The target is a bacterial MarR/EmrR family transcriptional regulator.

Target sequence: MTGAAFDEVIHAPNRLQICSMLAAVDSMEFSVVREALGVSDSVLSKHVKVLQEAQYASVTKVRRRAWLALTPTGRKALAGHIGELRRIVKQAEADR

Starting minibinder sequence: MEEELKNYFFRYIDSERFKEDGEPYLIARLRSKKGKEGSVKVRSDSEEKLKILVRGVLFLLDLIFPSKNKADILKVEEKREKFIKKKLKKIKK

A model of the two together, with the target as the first chain:
Amino acid sequence: MTGAAFDEVIHAPNRLQICSMLAAVDSMEFSVVREALGVSDSVLSKHVKVLQEAQYASVTKVRRRAWLALTPTGRKALAGHIGELRRIVKQAEADR
Amino acid sequence: MEEELKNYFFRYIDSERFKEDGEPYLIARLRSKKGKEGSVKVRSDSEEKLKILVRGVLFLLDLIFPSKNKADILKVEEKREKFIKKKLKKIKK
């Protein structure tokens, strides 16, 4: 398997947004992601925990600041999921 | 760079250079319109690459959460809902 498959962990709306933001950088402070999503600390923490359990994201704490990053596994999974979404979109447009 | 970024939801404040395990990093400090500060970390010692990455991150953040003017946000959401409903009706025949 090349990882080009629909990923239900990533496809949740908030988690897709989180992964997309983290893919653009090496790491991002929890507060930046929270403010961008407009969610509470507890809501973001729940999504991050799901991503951690899937081994897609990591959290590094330095003095009271939490930094979020995609793992190499998470970056591959996101790329595969995006590839599958692109295939679906192309198929839907070709049917017209 | 500061003028180019002032209209985004997050504003660029400054950046600091440092090395970790021999790799050059830049930390860009951002401030939301609510006054909350936070940072993004990128592996680069090039200000041109930092500018591109910061601009890309700020653009992505604005795309996910368009204008923080609530009236504009509600209007955009209404248009998106109408468009989706209209497209669903065309599929159901």

All structures and binding outcomes here are computed predictions, and none has been measured experimentally.

## Mutant 1

The binder changes are phenylalanine 9 to isoleucine, leucine 30 to phenylalanine and arginine 43 to glutamate. Originally, Phe9 rests on target Glu35, Leu30 grazes target Val32, and Arg43 forms a salt bridge and a backbone hydrogen bond with target Asp26.

Predicted affinity falls sharply, so the starting design remains the incumbent. The mutant cannot be placed reliably on the target. Repulsion between the new glutamate and Asp26 is plausible, though any of the changes could contribute.

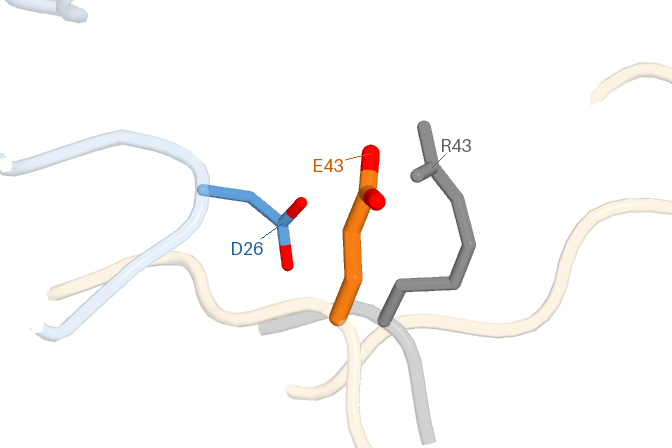
Arginine 43 to glutamate near target Asp26, overlaid on the earlier pose, with the old side chain gray, the new one orange and target residues blue. Throughout, dashed lines are the polar contacts of just the one model drawn; some don't hold up in repeat predictions, and the text doesn't count them.

## Mutant 2

Two changes fall in the binder's third strand: glutamate 37 to histidine and valine 40 to tryptophan. Glu37 makes a backbone hydrogen bond with target Ser31, and Val40 sits against target Met28.

The pair is predicted to destabilize the complex severely, and no dependable binding arrangement emerges. Tryptophan may be too bulky for a strand lying so close to the target.

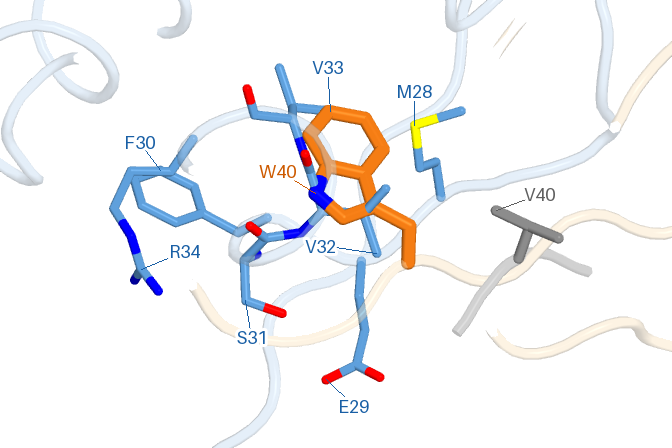
Valine 40 to tryptophan, overlaid on the earlier pose beside target Met28 through Arg34.

## Mutant 3

This mutant changes phenylalanine 65 to histidine in the first helix and glutamate 77 to valine in the second. Phe65 contacts target Ala36 and Leu37, while Glu77 has no lasting partner.

Predicted affinity rises sharply, and the mutant becomes the incumbent. The binder shifts, with His65 against target Ala36 and Val77 brushing target Ser20 and Arg86. Binder Lys41 gains a salt bridge to target Asp26 as binder Arg43 loses its backbone bond there, and binder Ile73 reaches target Leu16. The benefit may come from this overall repositioning.

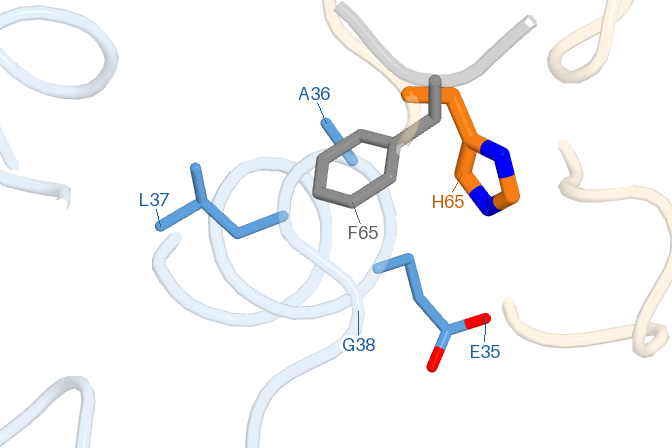
Phenylalanine 65 to histidine, with target Glu35 through Gly38.

## Mutant 4

The second helix receives lysine 70 to isoleucine and arginine 80 to phenylalanine. Lys70 makes no consistent contact, and Arg80 lies against target Ala24.

The mutant outperforms the incumbent in silico and replaces it. Ile70 meets target His11, Pro13 and Leu16, while Phe80 stays on Ala24. Binder Ile64 and Ser67 gain backbone hydrogen bonds to target Gln17, and binder Ile73 adds target Pro13. Covering a largely nonpolar patch with isoleucine probably helps, although Phe80 may share the credit.

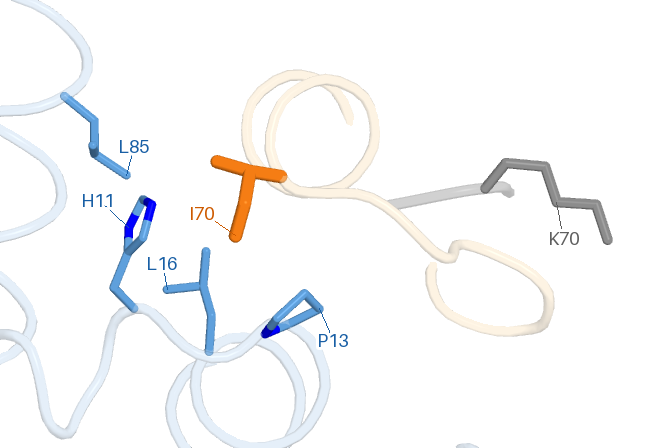
Lysine 70 to isoleucine near target His11, Pro13 and Leu16, with the old binder overlaid on the new pose.

## Mutant 5

Lysine 36 to valine accompanies leucine 61 to valine. Lys36, in the third strand, leans on target Glu35, and Leu61 extends from the first helix to target Met21, Met28 and Val32.

These changes are expected to hurt binding greatly. Val36 retains the Glu35 contact. Val61 touches target Met21 and Ala36 and makes a backbone hydrogen bond to target Gln17, but loses Met28 and Val32. Valine, one carbon shorter, appears unable to span this hydrophobic surface.

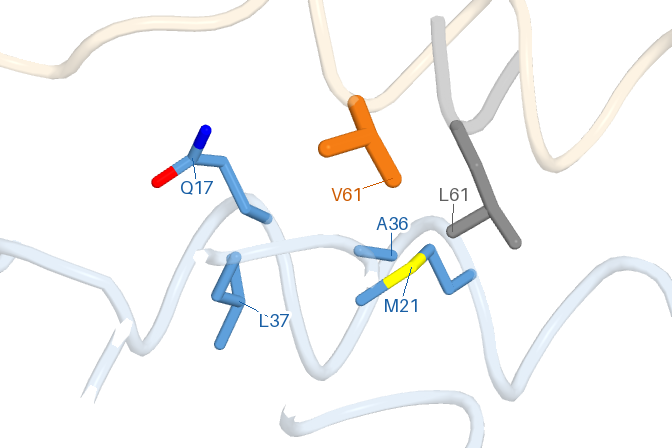
Leucine 61 to valine near target Gln17, Met21 and Ala36, with the old binder overlaid on the new pose.

## Mutant 6

The changes are isoleucine 73 to tyrosine and valine 77 to histidine, both in the second helix. Ile73 contacts target Pro13, Leu16 and Gln17, and Val77 skims target Ser20 and Arg86.

Predicted affinity falls steeply. Tyr73 keeps Leu16 and Gln17, and His77 meets target Ile82, but binder positions 70 and 73 both lose Pro13. The larger rings may push the helix off that patch.

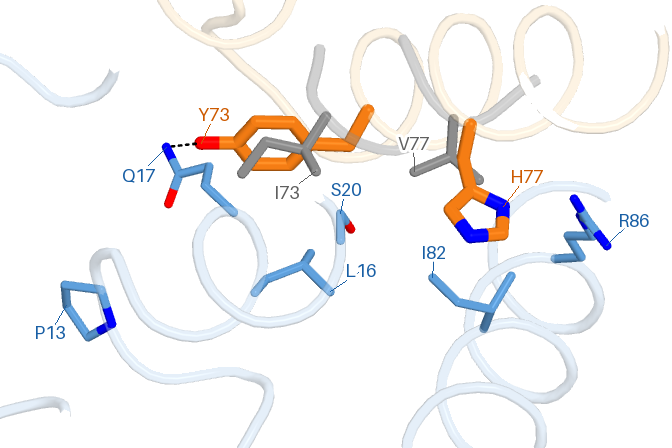
Isoleucine 73 to tyrosine and valine 77 to histidine, with target Pro13, Leu16, Gln17 and Ile82.

## Mutant 7

Phenylalanine 10 to isoleucine is paired with leucine 61 to histidine. Phe10, in the first strand, covers target Val32, Glu35 and Ala36, while Leu61 spans target Met21, Met28 and Val32.

In silico, the mutant underperforms by a wide margin. Ile10 only grazes the surface that the ring covered. His61 keeps Met21 and hydrogen bonds to the backbone of target Ala36, but gives up Met28 and Val32. The added polar contact seemingly cannot offset poorer hydrophobic packing at both sites.

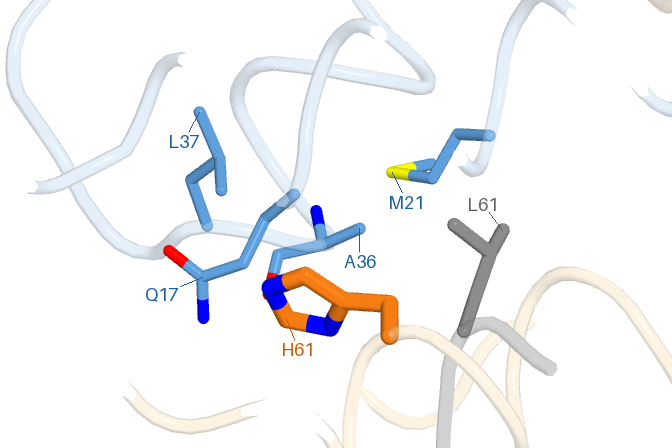
Leucine 61 to histidine near target Met21 and Ala36, with the old binder overlaid on the new pose.

## Mutant 8

Here the changes are phenylalanine 10 to tyrosine and lysine 34 to phenylalanine. Phe10 lies across target Val32, Glu35 and Ala36, and the loop residue Lys34 just reaches Glu35.

The combination is predicted to destabilize the complex strongly. Tyr10 keeps Val32 and hydrogen bonds to its backbone but leaves Glu35 and Ala36, while Phe34 finds no regular partner. Accommodating the hydroxyl may draw the ring away from its broader contact.

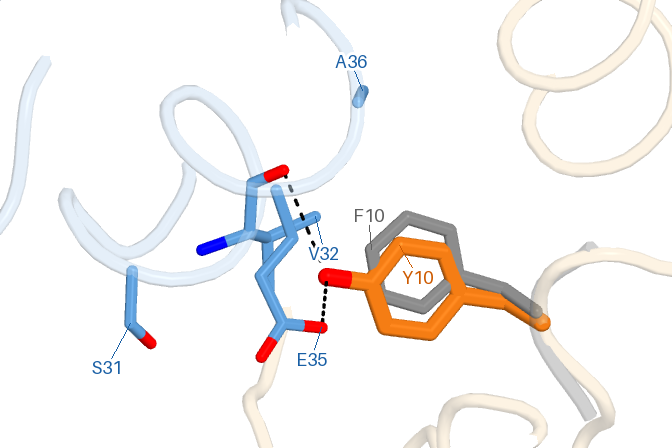
Phenylalanine 10 to tyrosine, with target Ser31, Val32, Glu35 and Ala36.

## Mutant 9

This mutant combines phenylalanine 9 to tryptophan, leucine 30 to glutamine and leucine 61 to valine. Phe9 rests on target Glu35, Leu30 brushes target Val32, and Leu61 contacts target Met21, Met28 and Val32.

Predicted affinity falls far below the incumbent's. Neither Trp9 nor Gln30 holds a contact, and binder Ser32 loses its hydrogen bond to Glu35. Val61 again trades Met28 and Val32 for target Ala36, so the damage may arise at several sites.

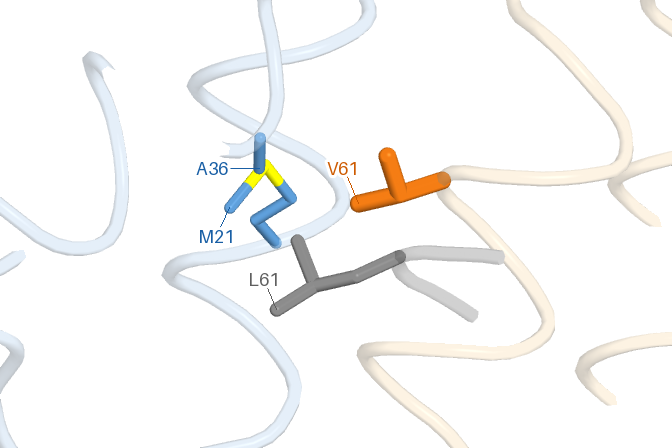
Leucine 61 to valine beside target Met21 and Ala36, with the old binder overlaid on the new pose.

## Mutant 10

Leucine 61 to valine now comes with lysine 87 to glutamate. Leu61 bridges target Met21, Met28 and Val32, whereas Lys87, in the second helix, has no persistent contact.

The pair is expected to hurt binding severely. Val61 reaches only target Met21 and Ala36, and binder Lys41 loses its salt bridge to target Asp26. Since Glu87 also stays unengaged, the shortened residue 61 is the likelier cause, although the charge reversal could matter.

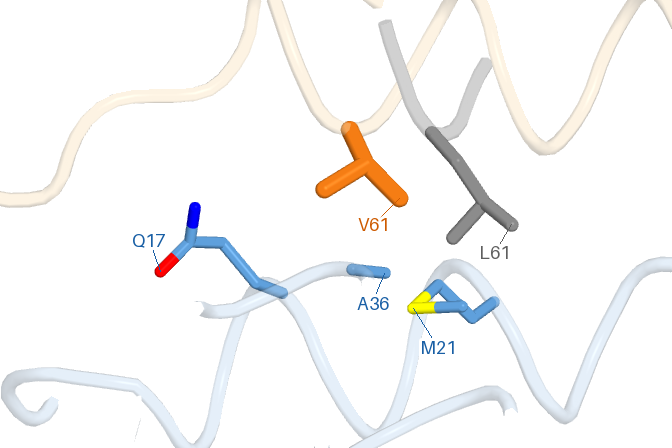
Leucine 61 to valine among target Gln17, Met21 and Ala36, with the old binder overlaid on the new pose.

## Mutant 11

The helices receive isoleucine 64 to valine and isoleucine 73 to lysine. Ile64 touches target Gln17 and Met21, with a backbone hydrogen bond to the former, and Ile73 covers target Pro13, Leu16 and Gln17.

The mutant underperforms in silico. Val64 keeps both neighbors but loses the hydrogen bond, and Lys73 disengages from the target. A charged side chain probably suits the nonpolar surface of Pro13 and Leu16 poorly.

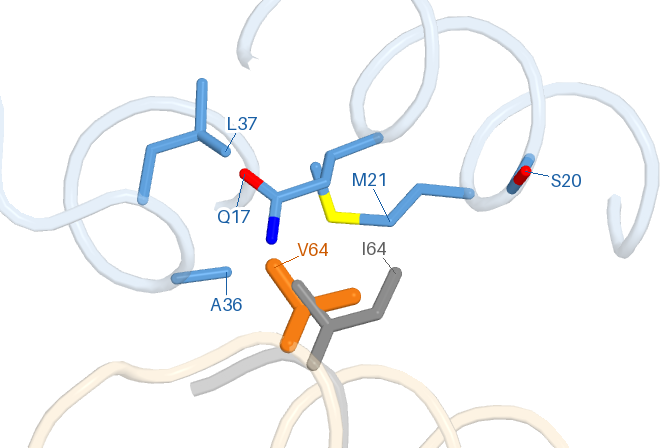
Isoleucine 64 to valine, with target Gln17, Ser20 and Met21.

## Mutant 12

Glutamate 37 to alanine joins isoleucine 73 to phenylalanine. Glu37 has a backbone hydrogen bond with target Ser31, and Ile73 sits on target Pro13, Leu16 and Gln17.

Predicted affinity falls. Ala37 preserves the backbone bond. Phe73 settles on target Leu16 and Ser20, while binder Ile70 loses Pro13 and Leu16. This suggests that position 73 needs a compact shape as well as hydrophobicity.

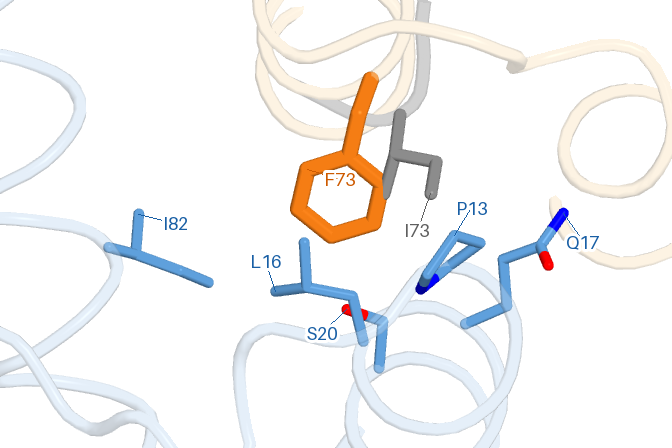
Isoleucine 73 to phenylalanine, with target Pro13, Leu16, Gln17 and Ser20.

## Mutant 13

The changes are leucine 61 to phenylalanine and lysine 68 to valine. Leu61 meets target Met21, Met28 and Val32, and Lys68, in a loop, lightly touches target Pro13 and Leu37.

Together they are predicted to destabilize the complex greatly. Phe61 keeps leucine's partners and Val68 grazes target Gln17, but hydrogen bonds from binder Ile64 to Gln17 and from binder His65 to target Ala36 disappear. The ring may fit less snugly than leucine and displace the helix.

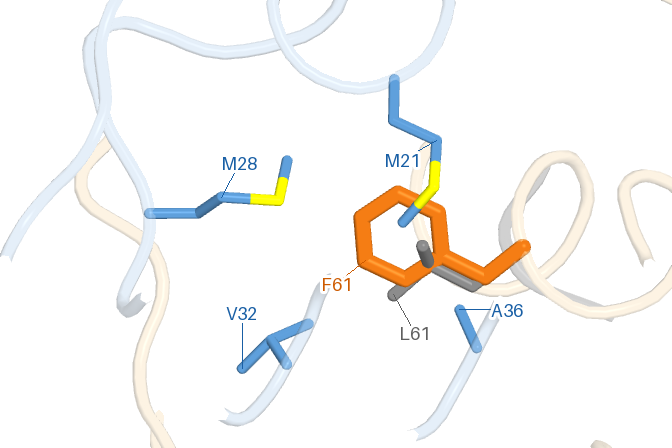
Leucine 61 to phenylalanine, with target Met21, Met28, Val32 and Ala36.

## Mutant 14

This mutant carries isoleucine 27 to valine, leucine 74 to isoleucine and glutamate 81 to tyrosine. Ile27, in the second strand, brushes target Trp67. In the second helix, Leu74 contacts target Ile82 and Leu85, and Glu81 forms a salt bridge with target Arg86.

The set is expected to hurt binding. Val27 still brushes Trp67, Ile74 keeps only Leu85, and Tyr81 skims target Ala23. Binder Glu78 takes over the salt bridge, so reduced packing at position 74 may matter more than the lost charge.

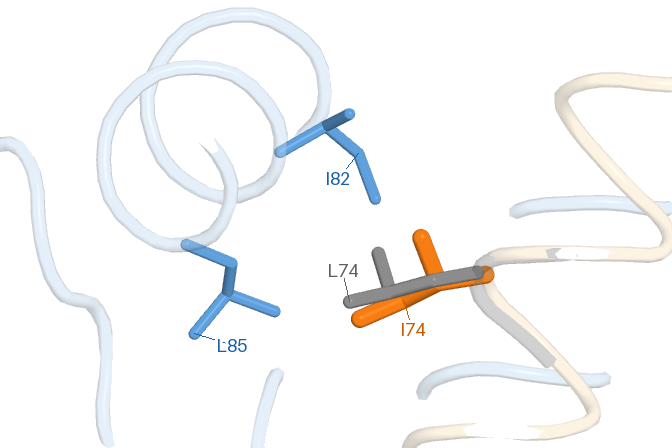
Leucine 74 to isoleucine, with target Ile82 and Leu85.

## Mutant 15

The changes are phenylalanine 9 to tyrosine and serine 67 to alanine in loops, and valine 76 to alanine in the second helix. Phe9 leans on target Glu35, Ser67 makes a backbone hydrogen bond to target Gln17, and Val76 lacks a regular contact.

Predicted affinity rises, and all three changes pass into the incumbent. Tyr9 stays against Glu35 and adds a hydrogen bond to it. Ala67 only grazes Gln17, and Ala76 remains unengaged. Pairing a hydroxyl with the acidic residue is the most apparent explanation, although no mutant tests it alone.

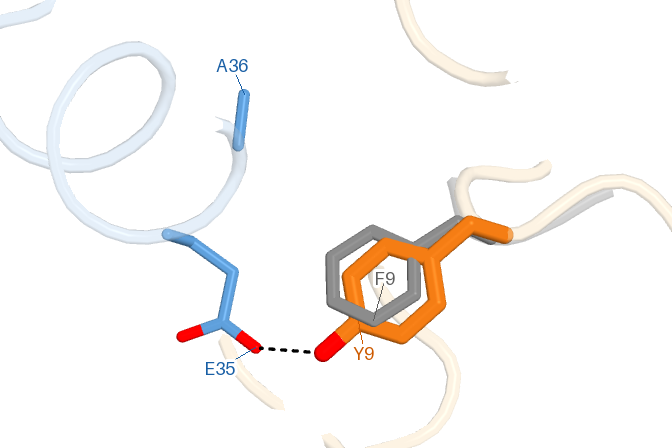
Phenylalanine 9 to tyrosine, with target Glu35 and Ala36.

## Mutant 16

Isoleucine 27 to leucine accompanies lysine 36 to tyrosine. Ile27 has a glancing contact with target Trp67, and Lys36 lies against target Glu35.

Predicted affinity is essentially unchanged, and the incumbent stays. Both new residues reproduce the old contacts, suggesting some tolerance at these strand positions.

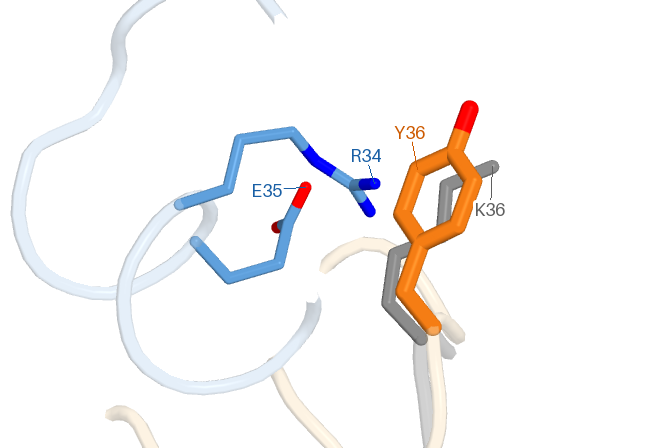
Lysine 36 to tyrosine, with target Arg34 and Glu35.

## Mutant 17

The changes are tyrosine 8 to proline and phenylalanine 80 to tyrosine. Tyr8 occupies a loop without lasting target contact, and Phe80 covers target Ala24.

The mutant roughly matches the incumbent in silico and is not adopted. Pro8 remains unengaged, and Tyr80 keeps Ala24, which either ring can apparently cover. Contacts gained elsewhere, including binder Leu61 with target Val32, bring no evident benefit.

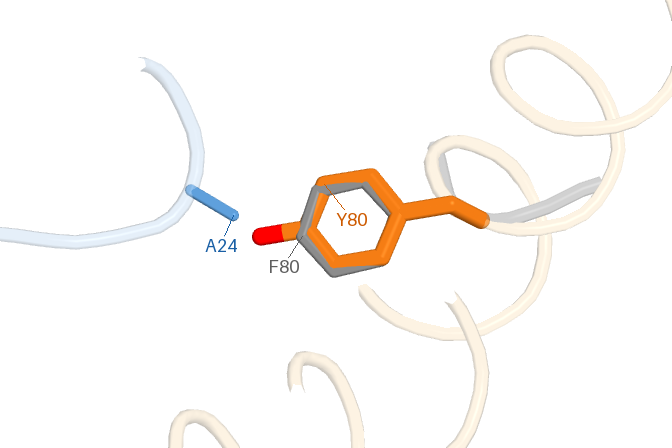
Phenylalanine 80 to tyrosine, with target Ala24.

## Final design

Mutant 15 is the best design overall and far outperforms the starting binder in silico. It retains Tyr9, His65, Ala67, Ile70, Ala76, Val77 and Phe80 from mutants 3, 4 and 15.

Final sequence: MEEELKNYYFRYIDSERFKEDGEPYLIARLRSKKGKEGSVKVRSDSEEKLKILVRGVLFLLDLIHPAKNIADILKAVEKFEKFIKKKLKKIKK

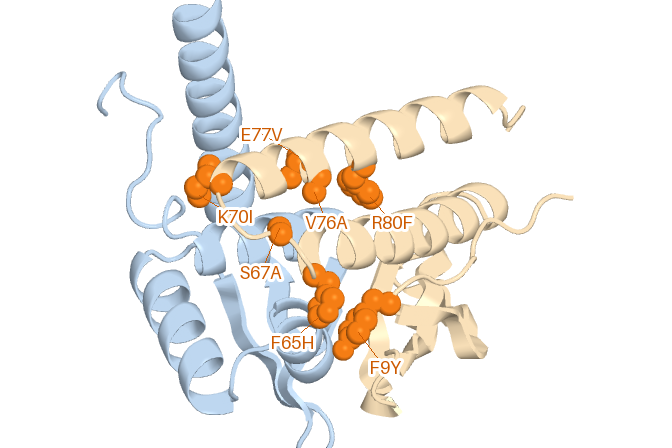
The final complex, with the target pale blue, the binder pale orange and side chains that differ from the start as orange spheres.

## What the predictions favor

The predictions favor a binder strand that pairs backbone to backbone with target Asp26, Ser27 and Glu29 through positions 39 and 41. A small hydrophobic residue at 40 faces target Met28, and positive side chains at 41 and 43 complement Asp26. Nearby, binder Phe10 covers target Val32, Glu35 and Ala36, while binder Tyr9 and Ser32 hydrogen bond to Glu35 and binder His65 to the Ala36 backbone.

In the binder's helices, the favored residues are mostly aliphatic and closely fitted: leucine at 61 against target Met21 and Met28, isoleucine at 64 against target Gln17 and Met21, isoleucines at 70 and 73 over target Pro13 and Leu16, and leucine at 74 against target Ile82 and Leu85. Either phenylalanine or tyrosine serves at 80.

Because the changes come in combinations, individual preferences remain inferences. The predictions argue most consistently against shorter, polar or aromatic replacements at binder position 61, and against aromatic residues or lysine at 73. They also caution against isoleucine or tryptophan at 9, isoleucine or tyrosine at 10, bulk at 40 and negative charge at 43.